The target is a YkgJ family cysteine cluster protein from Nitrospinota. Its site combines strands, loops and helices, with acidic side chains beside a hydrophobic patch.

Target sequence: MAKWWEKEPVRFECQQGCFKCCMKPGVVYFDADDVHRAADYVGLNPSEFRKKYRLRKFEGYWEMEVKEGEACTFLTMQGCSIHPAKPKQCSAYPFWKEHLDSKNYWTLVGGFCPGIGEGPPVPAKEIKQYLRDFRL

Starting minibinder, 80 residues: HEIRIEVEATGPKARLYAWANLKDNRIIVIVRAIVEENGRRRRVSYAFARPYDPSLEGRERVVVVVEKGYTFDVRVRVLN

A model of the two together, with the target as the first chain:
């Protein structure tokens, strides 16, 4: 059956100067490719990277926790310090499975992400690719 | 404004995360639990909004049942 976001336009455009997605608590997921890319970007091998950032392996991912009241360890005054090598979870934001589960949930994410509802429609093909990139 | 959230859960052991914002006179909340049972993990997530009521002196409380056997008790304080 077609998803609600395949039946109507979904608009999103990341707003200039916004880094709110890097400030929410939760877990940042790195798959093996994400670890390799981020480690290479900061001049570490994957093992050093996982140890330095205290990543825990679980079910095909390496997990980095962002505690309540804290921002992501990679957030700086200029935004994400590993932006060119950010994990696919972050590249896919806000197009996550849980955010797209219902139109209501998507609309409520707009209360945190000012880019939701902005800009041109995002093609369903592109949304499908984001969902393939980060499957949790 | 400054927003503080307290989240408790009834159900299986979980790591709890909560995120809130005040926008257009509404308090918008996302709660997430990473539930561990018998060596397995699953994510339980819920998003909701309520009209902001300043007469409650920033003591908003919401009880949300997201699945059988799992309930969030969410308290939100808005500080001026």
């Amino acid at each position: 059956m077609a998803k609600w976001w395949e039946k109507e336009p979904v608009r999103f455009e990341c707003q200039q100067g916004c880094f709110k997605c890097c400030m929410k608590p939760g877990v940042v997921y790195f798959d093996a490719d994400d670890v390799h890319r981020a480690a290479d970007y900061v001049g570490l091998n994957p093992s050093e990277f996982r140890k330095k950032y205290r990543l825990r392996k679980f079910e095909g991912y390496w997990e980095m926790e962002v505690k309540e009241g804290e921002a992501c360890t990679f957030l700086t005054m200029q935004g994400c310090s590993i932006h060119p090598a950010k994990p696919k979870q972050c590249s896919a934001y806000p197009f996550w499975k849980e955010h797209l589960d219902s139109k209501n949930y998507w609309t409520l994410v707009g209360g945190f992400c000012p880019g939701i509802g902005e800009g041109p429609p995002v093609p369903a093909k592109e949304i499908k690719q984001y969902l393939r990139d980060f499957r949790l | 404004h400054e927003i503080r959230i307290e989240v408790e859960a009834t159900g299986p052991k979980a790591r709890l995360y909560a995120w809130a914002n005040l926008k257009d006179n509404r308090i918008i909340v996302i709660v997430r639990a990473i539930v561990e049972e018998n060596g397995r993990r699953r994510r339980v997530s819920y998003a909701f909004a309520r009209p902001y009521d300043p007469s409650l002196e920033g003591r908003e409380r919401v009880v949300v049942v997201v699945e059988k056997g799992y309930t969030f008790d969410v308290r939100v304080r808005v500080l001026n």

All structures and binding outcomes here are computed by a model, not measured. Each round changes the parent sequence, meaning the best binder so far.

## Round 1

The changes are G39->D, R40->H, R43->I and A47->F. Only A47, on strand 4, has substantial contact, resting on target Y105 and L108. If I had to sum up the prediction in a word, it'd be neutral, so the parent sequence stays. F47 additionally reaches target E98, H99 and V109, but binder S45 loses its hydrogen bond to Y105. Gains and losses may cancel.

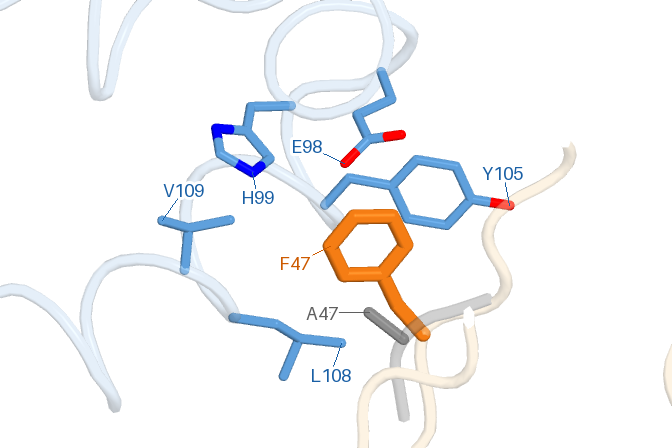
A47->F beside target E98, H99, Y105, L108 and V109, with the old side chain gray, the new one orange and target residues blue. The close-ups each come from a single predicted structure, whose polar contacts are dashed; the text follows the consensus of the predictions, so the two can differ.

## Round 2

R41->P and Y46->I both alter strand 4. R41 lies against target F58 and forms a salt bridge with E63, while Y46 grazes Y105. So, this variant versus the parent sequence: they are predicted to bind about the same, and the parent stays. P41 contacts target F58 and E59, suggesting that the salt bridge is dispensable or compensated.

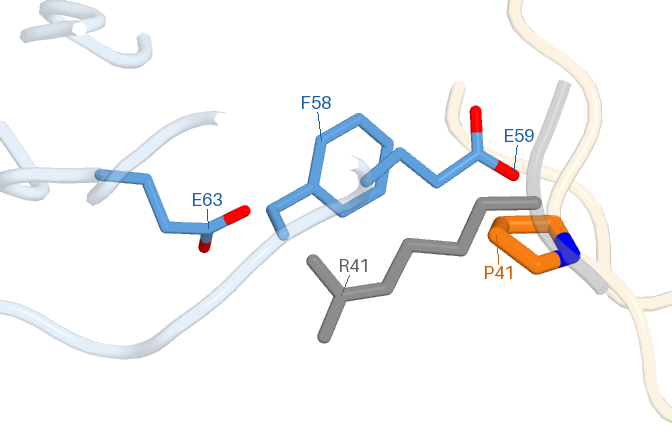
R41->P with target F58, E59 and E63.

## Round 3

Next come W19->Q on strand 2 and A47->P. W19 covers target K24, P25 and F112, and A47 meets Y105 and L108. The pair makes predicted binding stronger and is carried forward. Q19 keeps target K24 and F112, and P47 keeps alanine's partners. A smaller, polar residue may fit better beside the target's lysine, but neither change is tested alone.

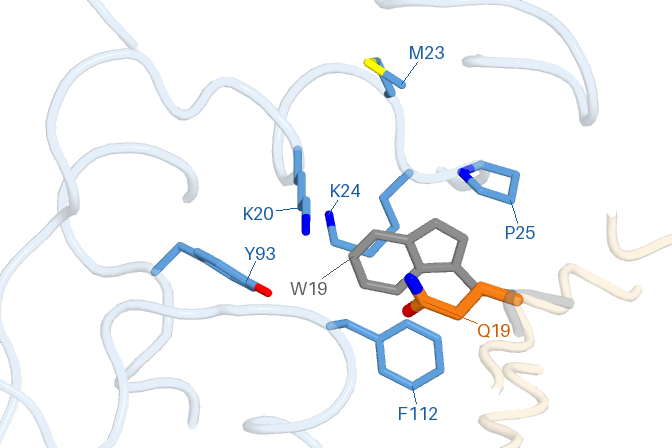
W19->Q with target residues including K24, P25 and F112.

## Round 4

This round combines N21->E, R32->K, R43->K and S45->F. N21 hydrogen-bonds to the target's G111 backbone and S45 to its Y105, while both arginines pair with its E98. In a word, the prediction is neutral, and nothing is kept. K32 turns to the target's P25 backbone, K43 preserves its salt bridge, and F45 lies against target E98, H99 and Y105. Added packing may offset the lost polar bonds.

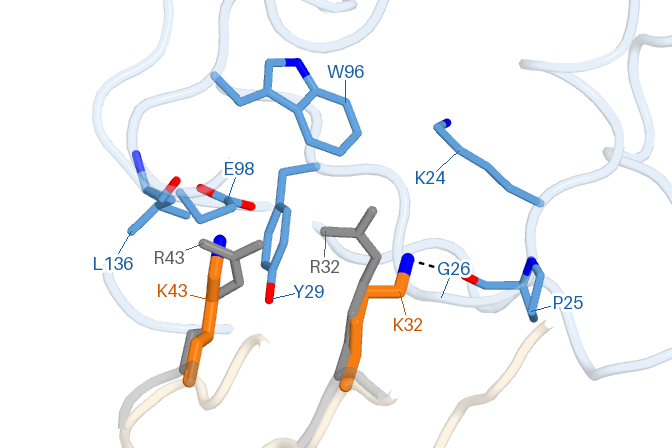
R43->K and R32->K with target residues including P25, E98 and L136.

## Round 5

Q19->A and A20->Y alter neighbours on strand 2. Q19 touches target K24 and F112, and A20 only brushes F112. This variant versus the parent sequence: modelled binding is far weaker, so it is dropped. The binder sits differently, with Y20 against target K24, Y93, H99 and F112. The bulky ring may not fit the original arrangement, and new contacts need not repay that disruption.

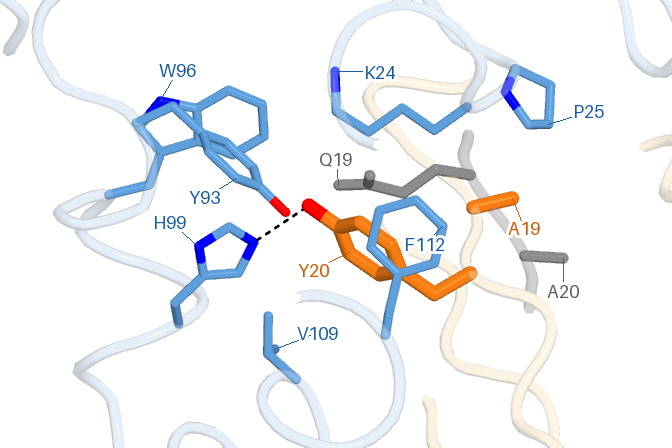
A20->Y and Q19->A near target K24, P25, Y93, H99 and F112, with the old binder laid onto the new pose.

## Round 6

The changes are P12->V, A18->P, N25->G and N38->D. A18, on strand 2, skims target P25 and E68, while the rest occupy loops without lasting target contact. Together they make predicted binding stronger, and all join the parent sequence. P18 only grazes target P25, so the contacts do not explain the gain.

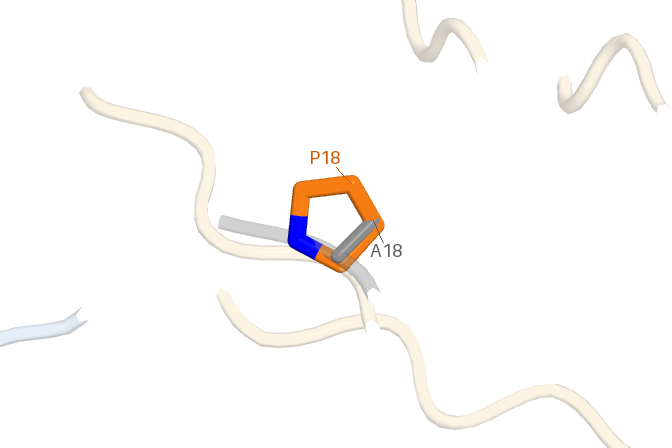
A18->P, with no target residue close enough to draw.

## Round 7

H1->Q changes the binder's first residue and L22->V changes strand 2, both away from steady target contact. If I had to sum up their computed effect, it'd be neutral, and neither is kept. The new side chains also stay clear of the target, probably explaining the indifference.

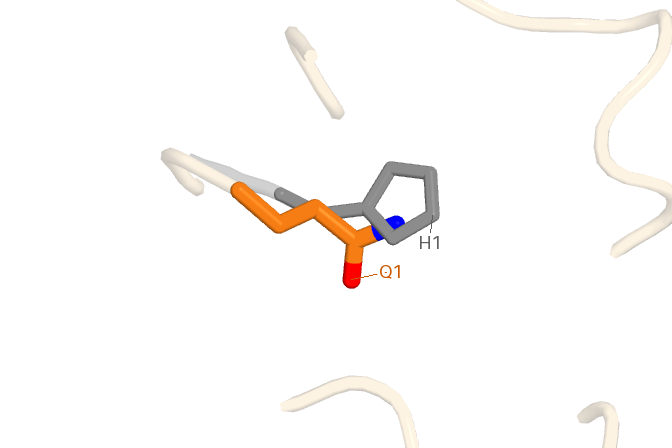
H1->Q, with no target residue within drawing range.

## Round 8

R26->K accompanies P47->A, a return to the starting residue. R26, on strand 3, brushes target L108, and P47 rests on Y105 and L108. So, variant versus parent sequence: predicted binding is about equal, and the parent stays. A47 retains the same partners, while K26 has no lasting contact. Proline seems unnecessary here, hinting that W19->Q mattered more in round 3, although the background now differs.

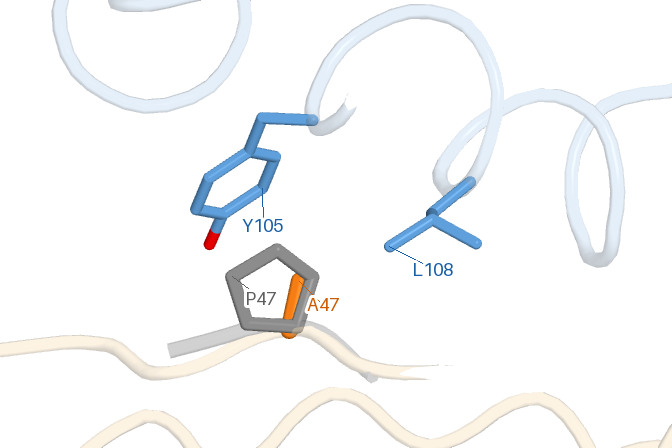
P47->A with target Y105 and L108.

## Round 9

Now come I28->L on strand 3 and F48->T on strand 4. I28 sits against target L108 and F112, and F48 skims L108. The pair makes predicted binding weaker and is discarded. L28 contacts target G111 and F112 but leaves L108, which T48 still grazes. Isoleucine's branching may suit this patch, or losing phenylalanine may unsettle the binder's fold.

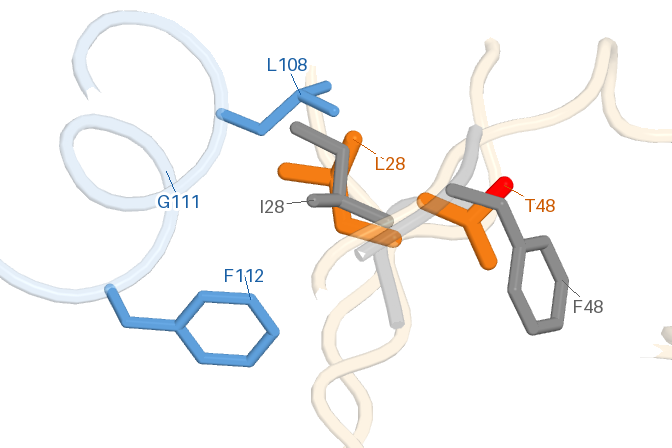
I28->L and F48->T with target L108, G111 and F112.

## Round 10

The changes are N21->Y, I28->Y, R43->K and A49->I. On the target, N21 bonds to the G111 backbone, I28 meets L108 and F112, R43 holds E98 and L136, and A49 brushes L108. Summed up briefly, the prediction is far worse, and the parent sequence stays.

The backbone hydrogen bonds to target G110, G111 and L136 disappear, though both tyrosines make contact. The rings may crowd the helix. K43 is a less likely sole cause, since round 4 tolerates it.

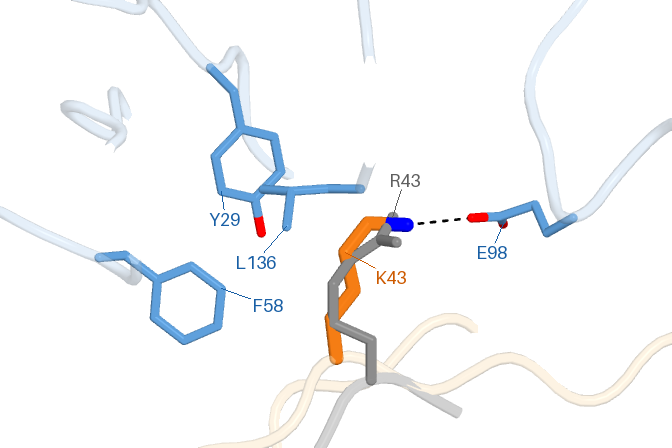
R43->K with target Y29, F58, E98 and L136.

## Round 11

R32->M comes with F48->Y. R32, on strand 3, pairs with target E98 and hydrogen-bonds to H99, while F48 grazes L108. Against the parent sequence, the variant is expected to bind more weakly and is set aside. M32 touches target G26 instead, and Y48 remains peripheral. Lost positive charge is a plausible cause, since lysine is tolerated in round 4, but F48 is also replaced in round 9 and could contribute.

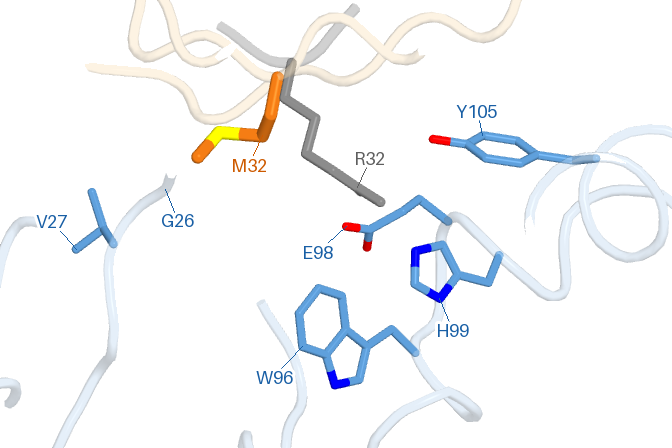
R32->M with target residues including G26, E98 and H99.

## Round 12

The pair here is V29->S and R43->G. V29, on strand 3, brushes target F112, while R43 bonds to target E98 and the L136 backbone. These changes make predicted binding far weaker and are dropped. The model cannot place the binder reliably, so new contacts are unknown. Removing the arginine and weakening two strands may both contribute.

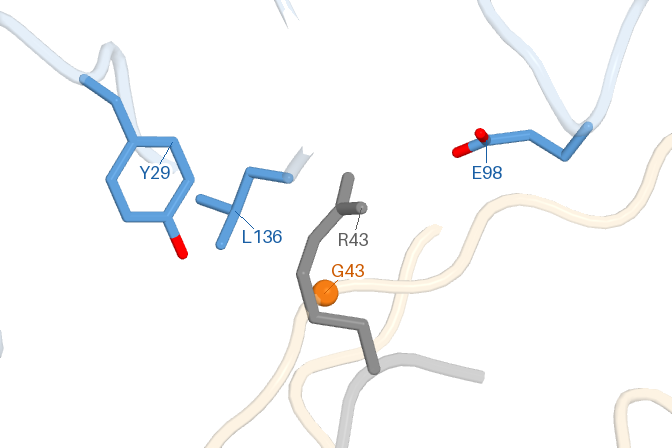
R43->G with target Y29, E98 and L136.

## Round 13

This round tries I5->R, K23->H, R43->A and Y46->L. I5 skims target E68, K23 bonds to the target's G110 backbone, R43 holds its E98 and L136, and Y46 has no steady partner. If I had to sum up the prediction, it'd be far worse, so none is kept. R5 gains a salt bridge to target E68, but H23 loses the backbone bond and A43 loses contact. Those losses probably outweigh the gain.

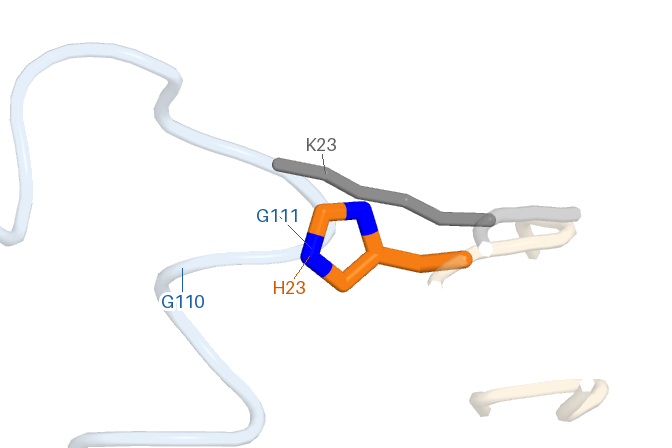
K23->H with target G110 and G111.

## Round 14

The changes are K23->L, V29->G, I34->M and R41->V. K23 engages target G110 and G111, R41 engages F58 and E63, and the other two make only glancing contact. So, variant versus parent sequence: computed binding is far weaker, and the parent stays. M34 and V41 meet target F58, but the G110 and E63 bonds go. Since round 2 tolerates losing R41, the likelier causes are losing K23 or putting flexible glycine into strand 3.

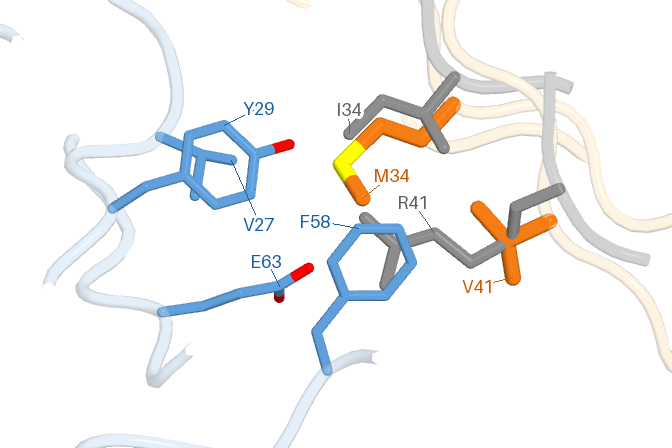
R41->V and I34->M with target V27, Y29, F58 and E63.

## Round 15

Y46->F and R50->L replace strand 4 residues with no steady target contact. They make predicted binding stronger and are carried forward. F46 merely brushes target Y105, and L50 stays clear. Elsewhere, binder R32 gains packing against target W96 while S45 loses packing against Y105. The contacts give no clear explanation, so the benefit may be indirect.

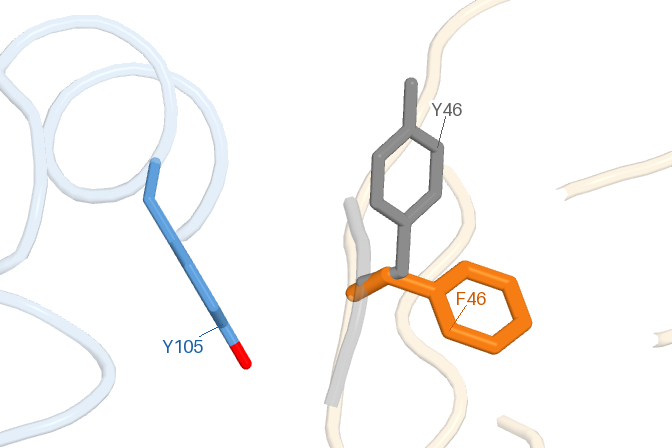
Y46->F with target Y105.

## Round 16

R26->I is paired with P47->E. R26 grazes target L108, and P47 lies on Y105 and L108. In brief, the prediction is far worse, and the parent sequence stays. The binder shifts, and neither new residue holds contact. Alanine, proline and phenylalanine are all tolerated at binder position 47, so a charge facing this hydrophobic patch is the likely problem.

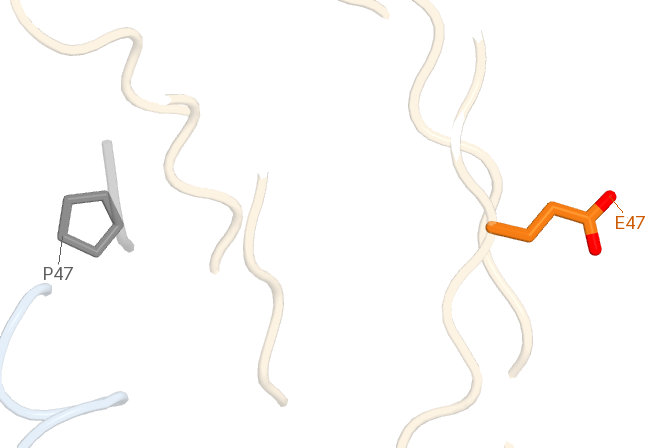
P47->E, with the old binder laid onto the new pose and no target residue close enough to draw.

## The resulting design

The best design comes from round 15 and is predicted to bind far better than the start, with a confidently modelled interface. It carries P12->V, A18->P, W19->Q, N25->G, N38->D, Y46->F, A47->P and R50->L.

Final sequence: HEIRIEVEATGVKARLYPQANLKDGRIIVIVRAIVEEDGRRRRVSFPFALPYDPSLEGRERVVVVVEKGYTFDVRVRVLN

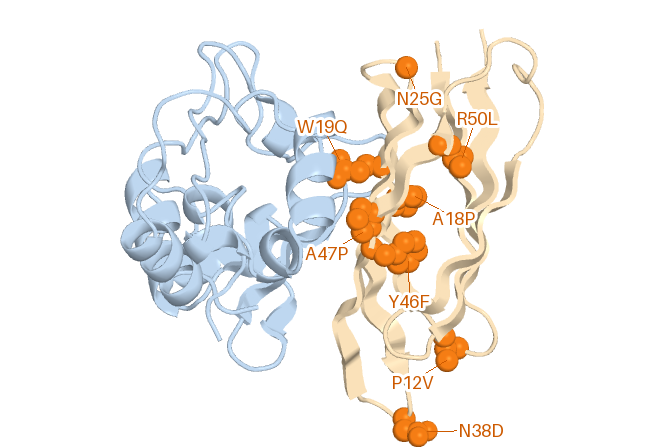
The final complex, with the target pale blue, the binder pale orange and side chains that differ from the start as orange spheres.

The predictions favor a sheet presenting nonpolar side chains, here I28, I30 and P47, to target Y105, L108, V109 and F112. Beside these, binder Q19 rests on target P25 and F112, while the hydrogen-bond donors N21 and K23 reach the target backbone at G111 and G110. Positive side chains at binder positions 32 and 43 suit target E98. Binder R15 pairs with target E63 and E65, and aromatic Y17 covers target P25 through V27, though neither is ever varied. Binder R41 appears more replaceable.

Because the changes come in groups, the warnings are inferences. The predictions favor avoiding negative charge at binder position 47, large rings at 20 and 28, loss of the donor at 23, an uncharged residue at 32, replacement of F48, and very small residues at 29 and 43.